A nanobody against a DUF4258 domain-containing protein

The nanobody covers a stretch of beta strands, their adjoining loops and the edge of a helix on a DUF4258 domain-containing protein. This surface mixes charged and amide side chains with a few hydrophobic ones. All structures and effects on binding here are computational calls, drawn from how a structure prediction model judges the interface, and none is measured.

Target sequence, possibly one domain of the protein: MSKVTYTEHLRLRLKVRKIPKEYPAKIYENPEQNFFDNAEQRRIAVKKLYYNKKMRNMMIVYDENDGFAEIVTIHPISDEKIVNRVISGRWIKNE

Starting nanobody: QVQLQESGGGLVQPGGSLRLSCSASGSTSSIKNMGWYRQALGKQRELVANILSDGTALYIDSVKGRFTISRDNAKNMVYLQMNSLKPEDTAVYFCNAAADAPGNPYRREQYWGQGTQVTVSS

The predicted pose of the binder on its target:
């Protein structure tokens, strides 16, 4: 299991948007979908989690090096937006 | 800033091989990912292969098993070994580097070479 670190940017995002602190690590550790974002040049993981009164796709943006993951940000994303990013080639599925 | 220079393009017959090279200079310590994109006449530029800072290589489906990306971080070089070339591989191939932005390490900037032509023709 890789060590997970949160950037200062991520910590601020969690506080301001009232996202549970455990969500980024939970997504990293047991993702439902994995991608690479060619525009932002970082890894993406997605998992449905309860947020703001319903289950939502929650995505993280992160890097991974030598068994360490650094998670940079988190936010919800719609199914439609995920599909569009894959079809356009912006996001590459990785397994 | 990062400067990229490609080499190794050329004309080959179907089934042939080429090895592309790209050297990076400038602020190379900020580079995280390097890769190759290609643009065929009349088409949009598309990813071919990317190699991440941890050595993970990513390929589009049409080149898997035929192309191999590798990098030498000590020399700031990235390579694309292209085997079993097909006419549909004909394109200008661009080297790409993604580096952390100055003053904002959470943002990545991309840099591009001028491109090298690969032509696969009988």
């Amino acid at each position: 299991m890789s060590k997970v670190t949160y950037t200062e940017h991520l910590r601020l995002r969690l506080k301001v948007r009232k996202i549970p602190k455990e969500y980024p690590a939970k997504i990293y550790e047991n993702p439902e979908q994995n991608f690479f974002d060619n525009a932002e040049q970082r890894r993406i993981a997605v998992k449905k989690l309860y947020y703001n009164k319903k289950m939502r796709n929650m995505m993280i943006v992160y890097d991974e090096n030598d068994g360490f993951a650094e998670i940079v940000t988190i936010h919800p994303i719609s199914d439609e937006k995920i599909v569009n990013r894959v079809i356009s080639g912006r996001w590459i599925k990785n397994e | 800033q990062v400067q990229l220079q490609e080499s190794g393009g050329g004309l080959v017959q179907p089934g042939g091989s080429l090895r592309l090279s790209c050297s990076a200079s400038g602020s190379t310590s900020s580079i995280k990912n390097m890769g190759w994109y290609r643009q065929a006449l009349g088409k949009q530029r598309e990813l071919v292969a990317n190699i991440l800072s941890d050595g993970t290589a990513l390929y589009i489906d049409s080149v898997k098993g035929r192309f191999t990306i590798s990098r030498d971080n000590a020399k700031n070089m990235v390579y694309l070994q292209m085997n079993s070339l097909k006419p549909e591989d004909t394109a200008v191939y661009f080297c790409n580097a993604a580096a952390d932005a100055p003053g904002n390490p959470y943002r990545r900037e991309q840099y591009w070479g001028q491109g090298t032509q690969v032509t696969v023709s009988s």

Numbering is sequential along each chain, with no antibody scheme. Every replacement is in the nanobody, and each variant is compared with the template, the best design so far.

Problem. What do A98L, D100T and Y106R do together in CDR3?

Solution. The variant is far less likely to bind, by the model, and has no reliable pose. In the template, A98 rests on target Q41, D100 grazes target R42, and Y106 lies against target T7, H9 and V72. Leucine may crowd its site, and arginine brings positive charge near R42, but the effects cannot be separated.

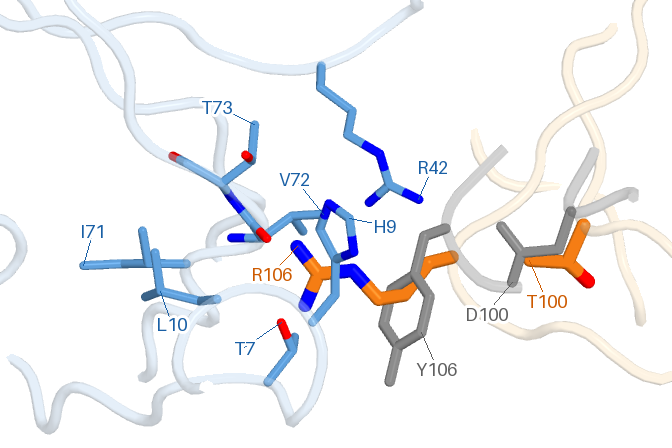
Y106R and D100T on the earlier pose near target H9, R42 and V72, with old side chains gray, new ones orange and target residues blue. In every panel, a dashed line is a polar contact in that particular model; a bond that most other predictions lack is treated as absent in the text.

Problem. What about A98V alone?

Solution. The calculation strongly disfavors it and finds no dependable pose. Valine adds just two methyl groups, so the spot where alanine meets target Q41 probably has little room for branching or bulk.

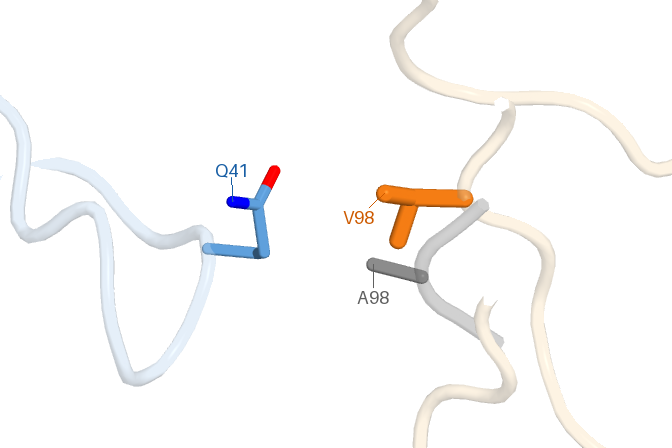
A98V beside target Q41.

Problem. How does CDR3 respond to P105Y with Q110T?

Solution. The model makes this variant less likely to bind. Position 105 keeps its backbone hydrogen bond to target R42. Q110, however, bonded to the backbone of target N38 and A39 and lay against Q41, which the shorter threonine only brushes. Lost reach is a plausible cause, though losing proline's rigidity may also matter.

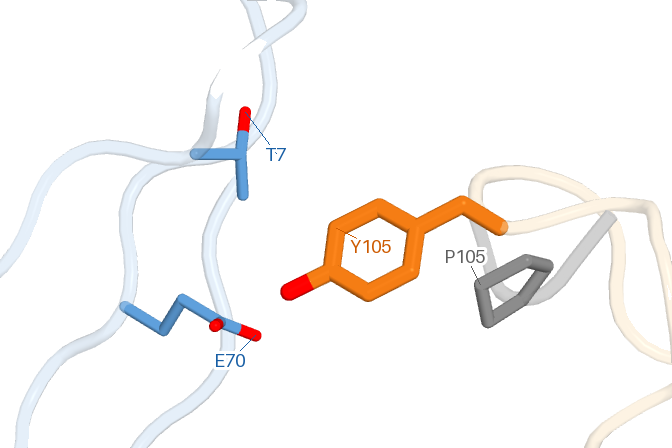
P105Y near target T7 and E70.

Problem. What follows from T56G in CDR2?

Solution. It is favored by the calculation and becomes the template. Threonine's hydrogen bond to target R43 disappears, but nanobody Y37 now bonds to target N38, Q110 bonds to target Q41, and D54 settles against target E64. Glycine may let the loop seat itself more comfortably, repaying the lost bond.

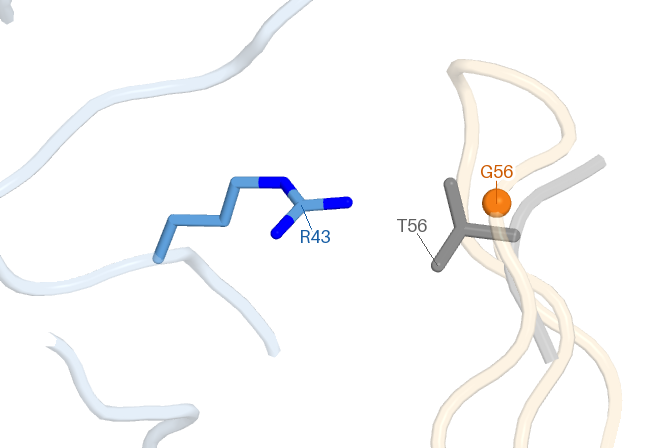
T56G beside target R43.

Problem. How do D54S and L58V in CDR2 fare with R108Y in CDR3?

Solution. Binding becomes much less likely, by the model. Serine trades a salt bridge with target R43 for a hydrogen bond to target E64, while valine still touches target F36. Tyrosine keeps a hydrogen bond to target D63 but gives up arginine's salt bridge there and its bond to the target Q41 backbone. Losing these charge pairs may be the cost.

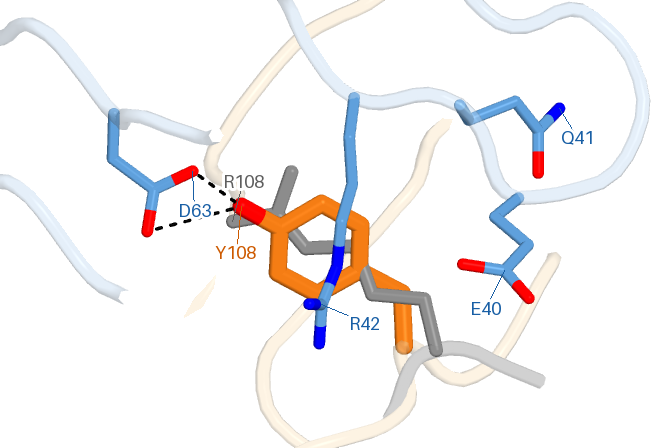
R108Y among target E40, Q41, R42 and D63.

Problem. Suppose N50D in CDR2 joins A98V and Y106K in CDR3?

Solution. The combination is heavily disfavored by the calculation, with no trustworthy pose. N50 lay against target F36, an awkward neighbor for a charge, and Y106 against target H9 and V72. Since A98V was very damaging alone, we learn little about the other two.

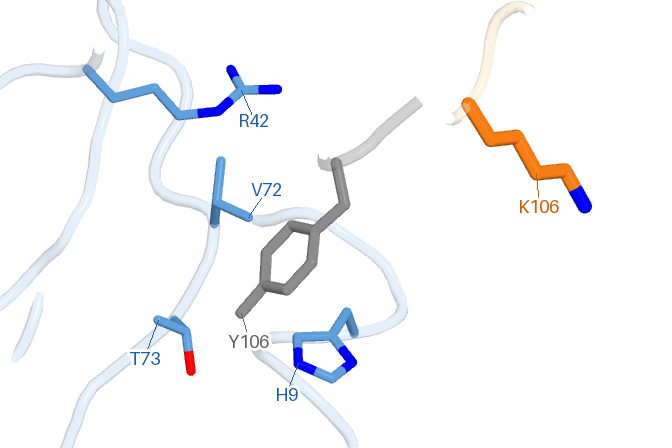
Y106K on the earlier pose near target H9, R42, V72 and T73.

Problem. What happens with D54N in CDR2 and N96P in CDR3?

Solution. The model rates binding far less likely and cannot place the nanobody with confidence. Asparagine removes the charge that paired with target R43. N96 hardly reached target Q41, but proline restricts the backbone and lacks its amide hydrogen, so it may distort the base of CDR3.

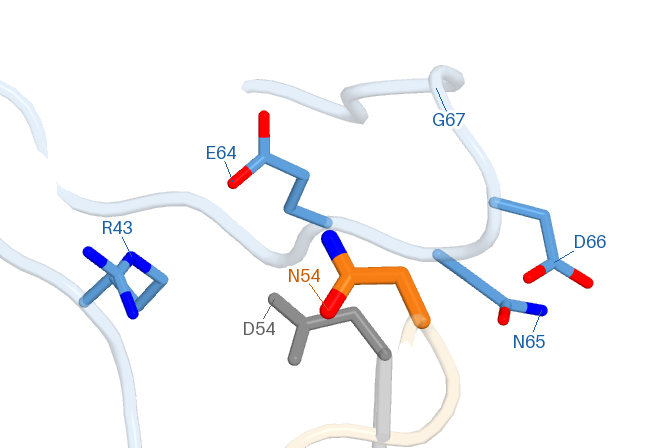
D54N near target R43, E64 and N65.

Problem. What is the effect of L52N in CDR2 with Y106F in CDR3?

Solution. Predicted binding is about unchanged, and the template stays. Asparagine gives up leucine's packing on target F36 and R43. Phenylalanine still covers target H9 and V72 but has no hydroxyl to bond with H9. Nanobody D54 also loses its salt bridge, while new contacts, including nanobody L47 on target F36, may compensate.

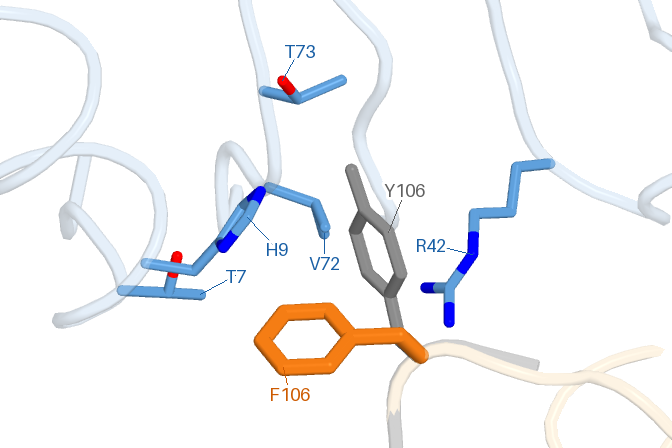
Y106F near target H9, R42 and V72.

Problem. Where do S53T and D54E in CDR2, plus R108F in CDR3, leave us?

Solution. The calculation strongly disfavors them and yields no convincing pose. S53 only skimmed target E64 and N65, and glutamate extends a negative charge already close to E64. Phenylalanine cannot reproduce R108's salt bridge to target D63. That loss is a suspect, though it is not isolated.

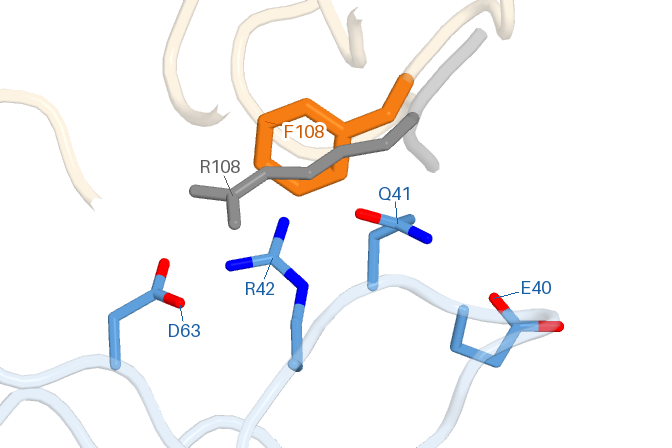
R108F on the earlier pose near target E40, Q41, R42 and D63.

Problem. What does Y106L do by itself?

Solution. The variant is about as likely to bind, by the model, and is not adopted. Leucine keeps the packing on target H9 and the backbone bond to target R42, while dropping the hydrogen bond to H9 and the contact with target V72. The aromatic ring appears dispensable.

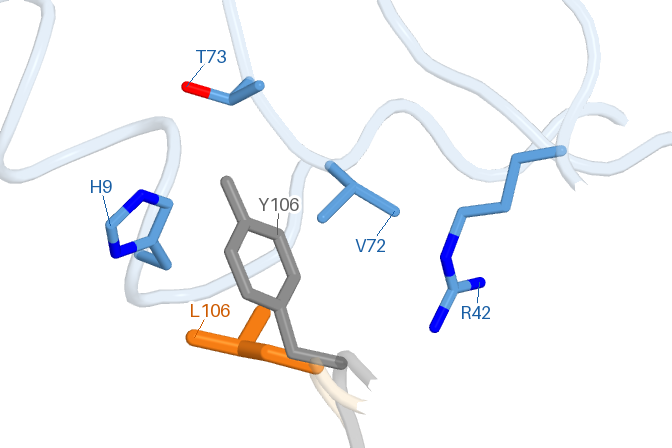
Y106L near target H9, R42 and V72.

Problem. And if D54L is paired with Y106E?

Solution. The pair is more likely to bind, by the model, and is carried forward. Leucine surrenders the salt bridge to target R43 but removes a negative charge beside target E64, and it packs on target N65 with a backbone hydrogen bond. Glutamate bonds to target H9 and T73 and forms a salt bridge with R13 on the target's helix. Either change, or both, could supply the gain.

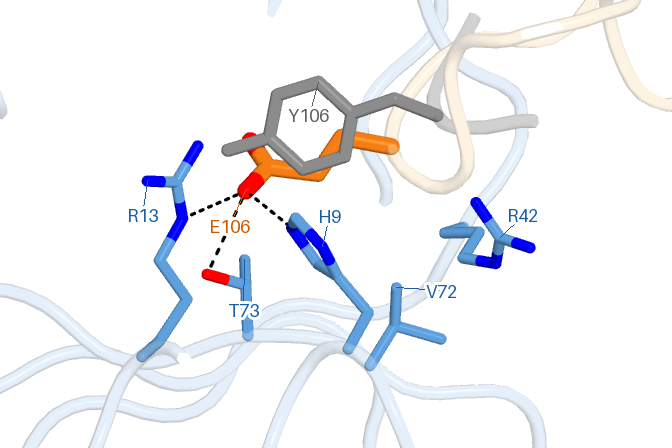
Y106E near target H9, R13 and T73, with the old binder laid onto the new pose.

Problem. What comes of L54D and E106Y, combined with L58F in CDR2?

Solution. This variant is disfavored by the calculation. Aspartate regains target R43 but again sits near target E64, and tyrosine loses the links to target R13 and T73. F58 keeps leucine's contacts and adds target I92, so the reversals seem the likelier cause.

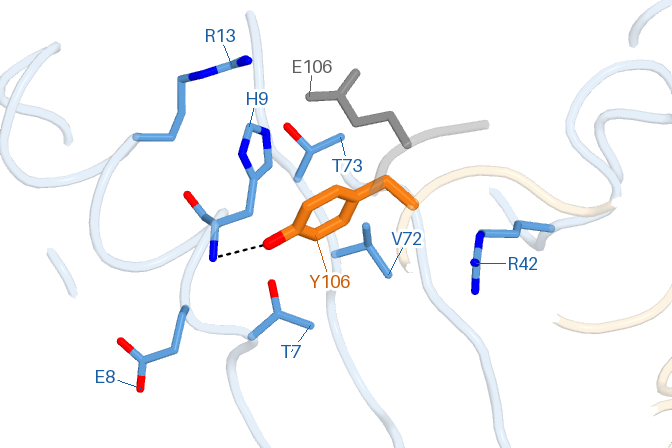
E106Y near target H9, R13, V72 and T73.

Problem. How do A57E and L58P in CDR2 behave alongside D100N in CDR3?

Solution. The model finds binding much less likely. Glutamate, like alanine, scarcely reaches target R43. Proline holds target F36 but loses R43 and N94, and asparagine breaks the salt bridge D100 makes with target R42 in this template. Contacts from nanobody L54 and G56 to target N65 also vanish, suggesting that proline disturbs CDR2.

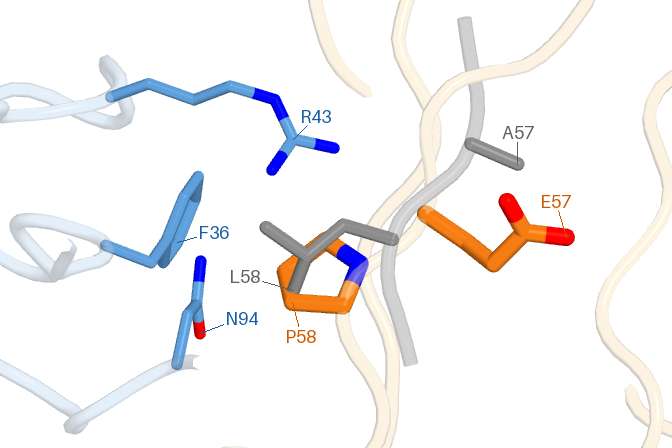
L58P and A57E near target F36, R43 and N94.

Problem. What about L54D with E106P?

Solution. The calculation disfavors the pair, and the pose shifts. Aspartate exchanges target N65 for the R43 salt bridge and the repulsive neighbor E64. Proline makes a backbone bond to target R42 but loses H9, R13 and T73. Again positions 54 and 106 move together, so their shares remain unknown.

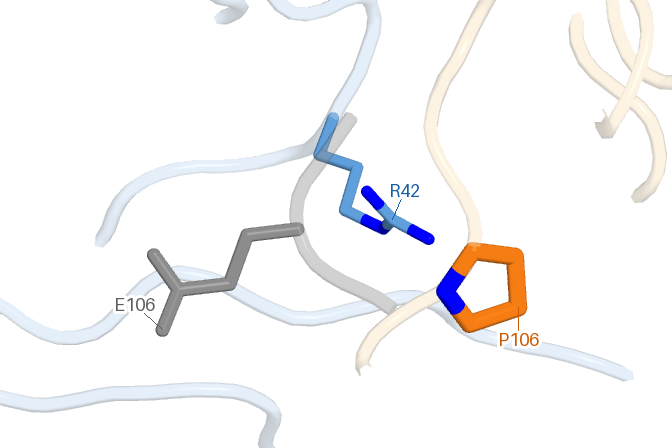
E106P beside target R42, with the old binder laid onto the new pose.

Problem. What results from A57D, D100W and E106L?

Solution. Binding is far less likely, by the model, and no firm pose emerges. A57 had little contact, but D100 paired with target R42 and E106 with target R13, and both charges are gone. Leucine at 106 was tolerated in place of tyrosine, so bulky tryptophan or the new aspartate may share the blame.

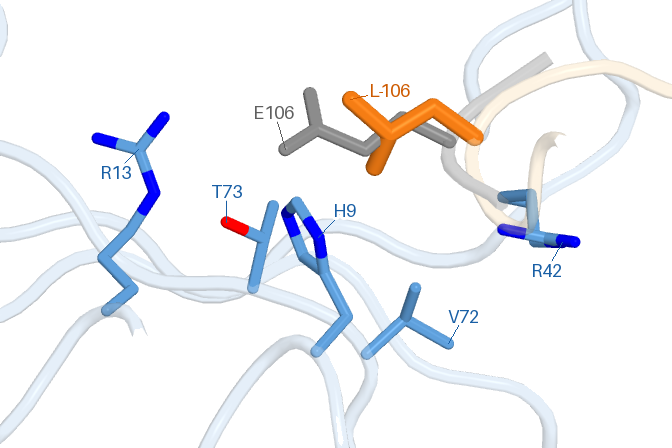
E106L near target H9, R13 and T73.

Problem. How does K32Q in CDR1 fare with A57K and L58F in CDR2?

Solution. The calculation favors this variant, which becomes the template. Position 32 has no lasting target contact before or after. K57 gains a backbone hydrogen bond to target R43, and F58 lies on target F36 and N94, where a ring suits the aromatic neighbor. Nanobody N33 and N96 gain contacts with target Q41, although salt bridges to target R42 and E40 are lost. No single replacement can take the credit.

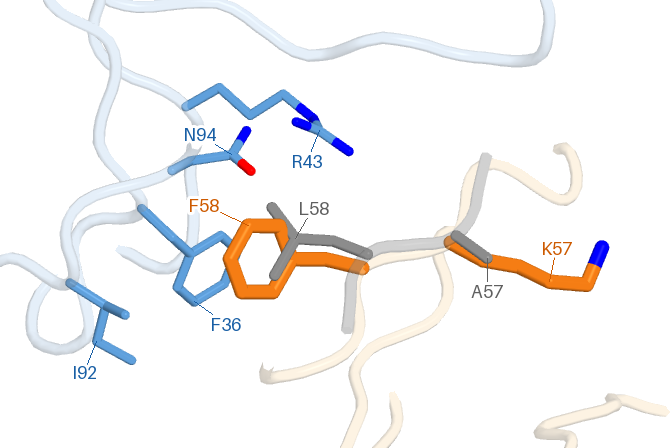
L58F and A57K near target F36, R43, I92 and N94.

Problem. What does G56K do in CDR2?

Solution. It makes binding much less likely, by the model. Glycine's backbone bond to target N65 is lost, and lysine presses against target R43 and E64, placing its positive charge near the arginine. As glycine also outdid threonine, this position seems to need smallness or backbone freedom, with repulsion perhaps adding to the penalty.

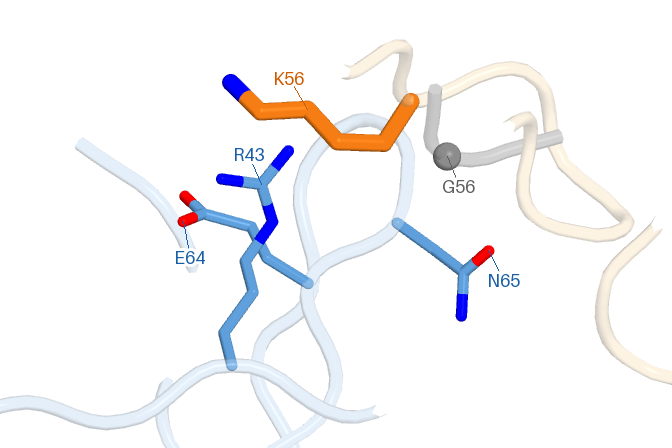
G56K near target R43, E64 and N65.

Problem. What follows from L52M in CDR2 with R107E and Q110K in CDR3?

Solution. The variant is sharply disfavored by the calculation. Methionine packs on target F36 and R43, where leucine met D63 and N65. R107 rested on target E40, which the like-charged glutamate hardly touches. Lysine loses Q110's hydrogen bonds to target N38, A39 and Q41, echoing the earlier loss with threonine, though neither change was tested alone.

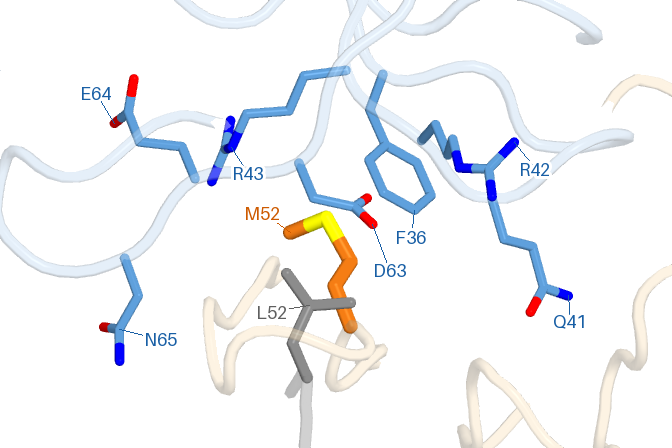
L52M near target F36, R43, D63 and N65.

The best design carries K32Q, D54L, T56G, A57K, L58F and Y106E. By the model, it is far more likely to bind than the start, and its predicted interface is confident.

Final nanobody: QVQLQESGGGLVQPGGSLRLSCSASGSTSSIQNMGWYRQALGKQRELVANILSLGGKFYIDSVKGRFTISRDNAKNMVYLQMNSLKPEDTAVYFCNAAADAPGNPERREQYWGQGTQVTVSS

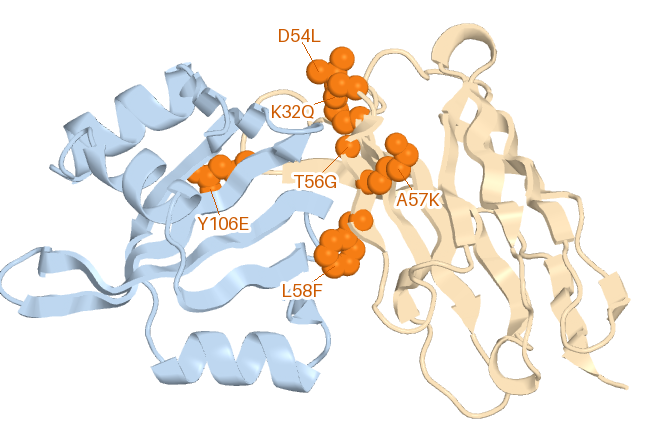
The final complex, with the target pale blue, the binder pale orange and side chains that differ from the start as orange spheres.

What does this target want? The predictions favor polar partners around target Q41, supplied by nanobody N33, Y37, N50, N96 and Q110, with a small alanine at 98. They favor hydrophobic cover for target F36 from nanobody L47 and F58, and leucines at 52 and 54 with glycine at 56 against target N65. In CDR3 they favor arginine at 108 for target D63 and glutamate at 106 for target H9, R13 and T73, although the glutamate's benefit appears only together with L54.

The clearest things to avoid, by the model, are valine at 98 and lysine at 56. Evidence from combined replacements also argues against proline at 58 or 96, aromatic rings at 108, an acid at 107 facing target E40, and giving up the glutamine at 110.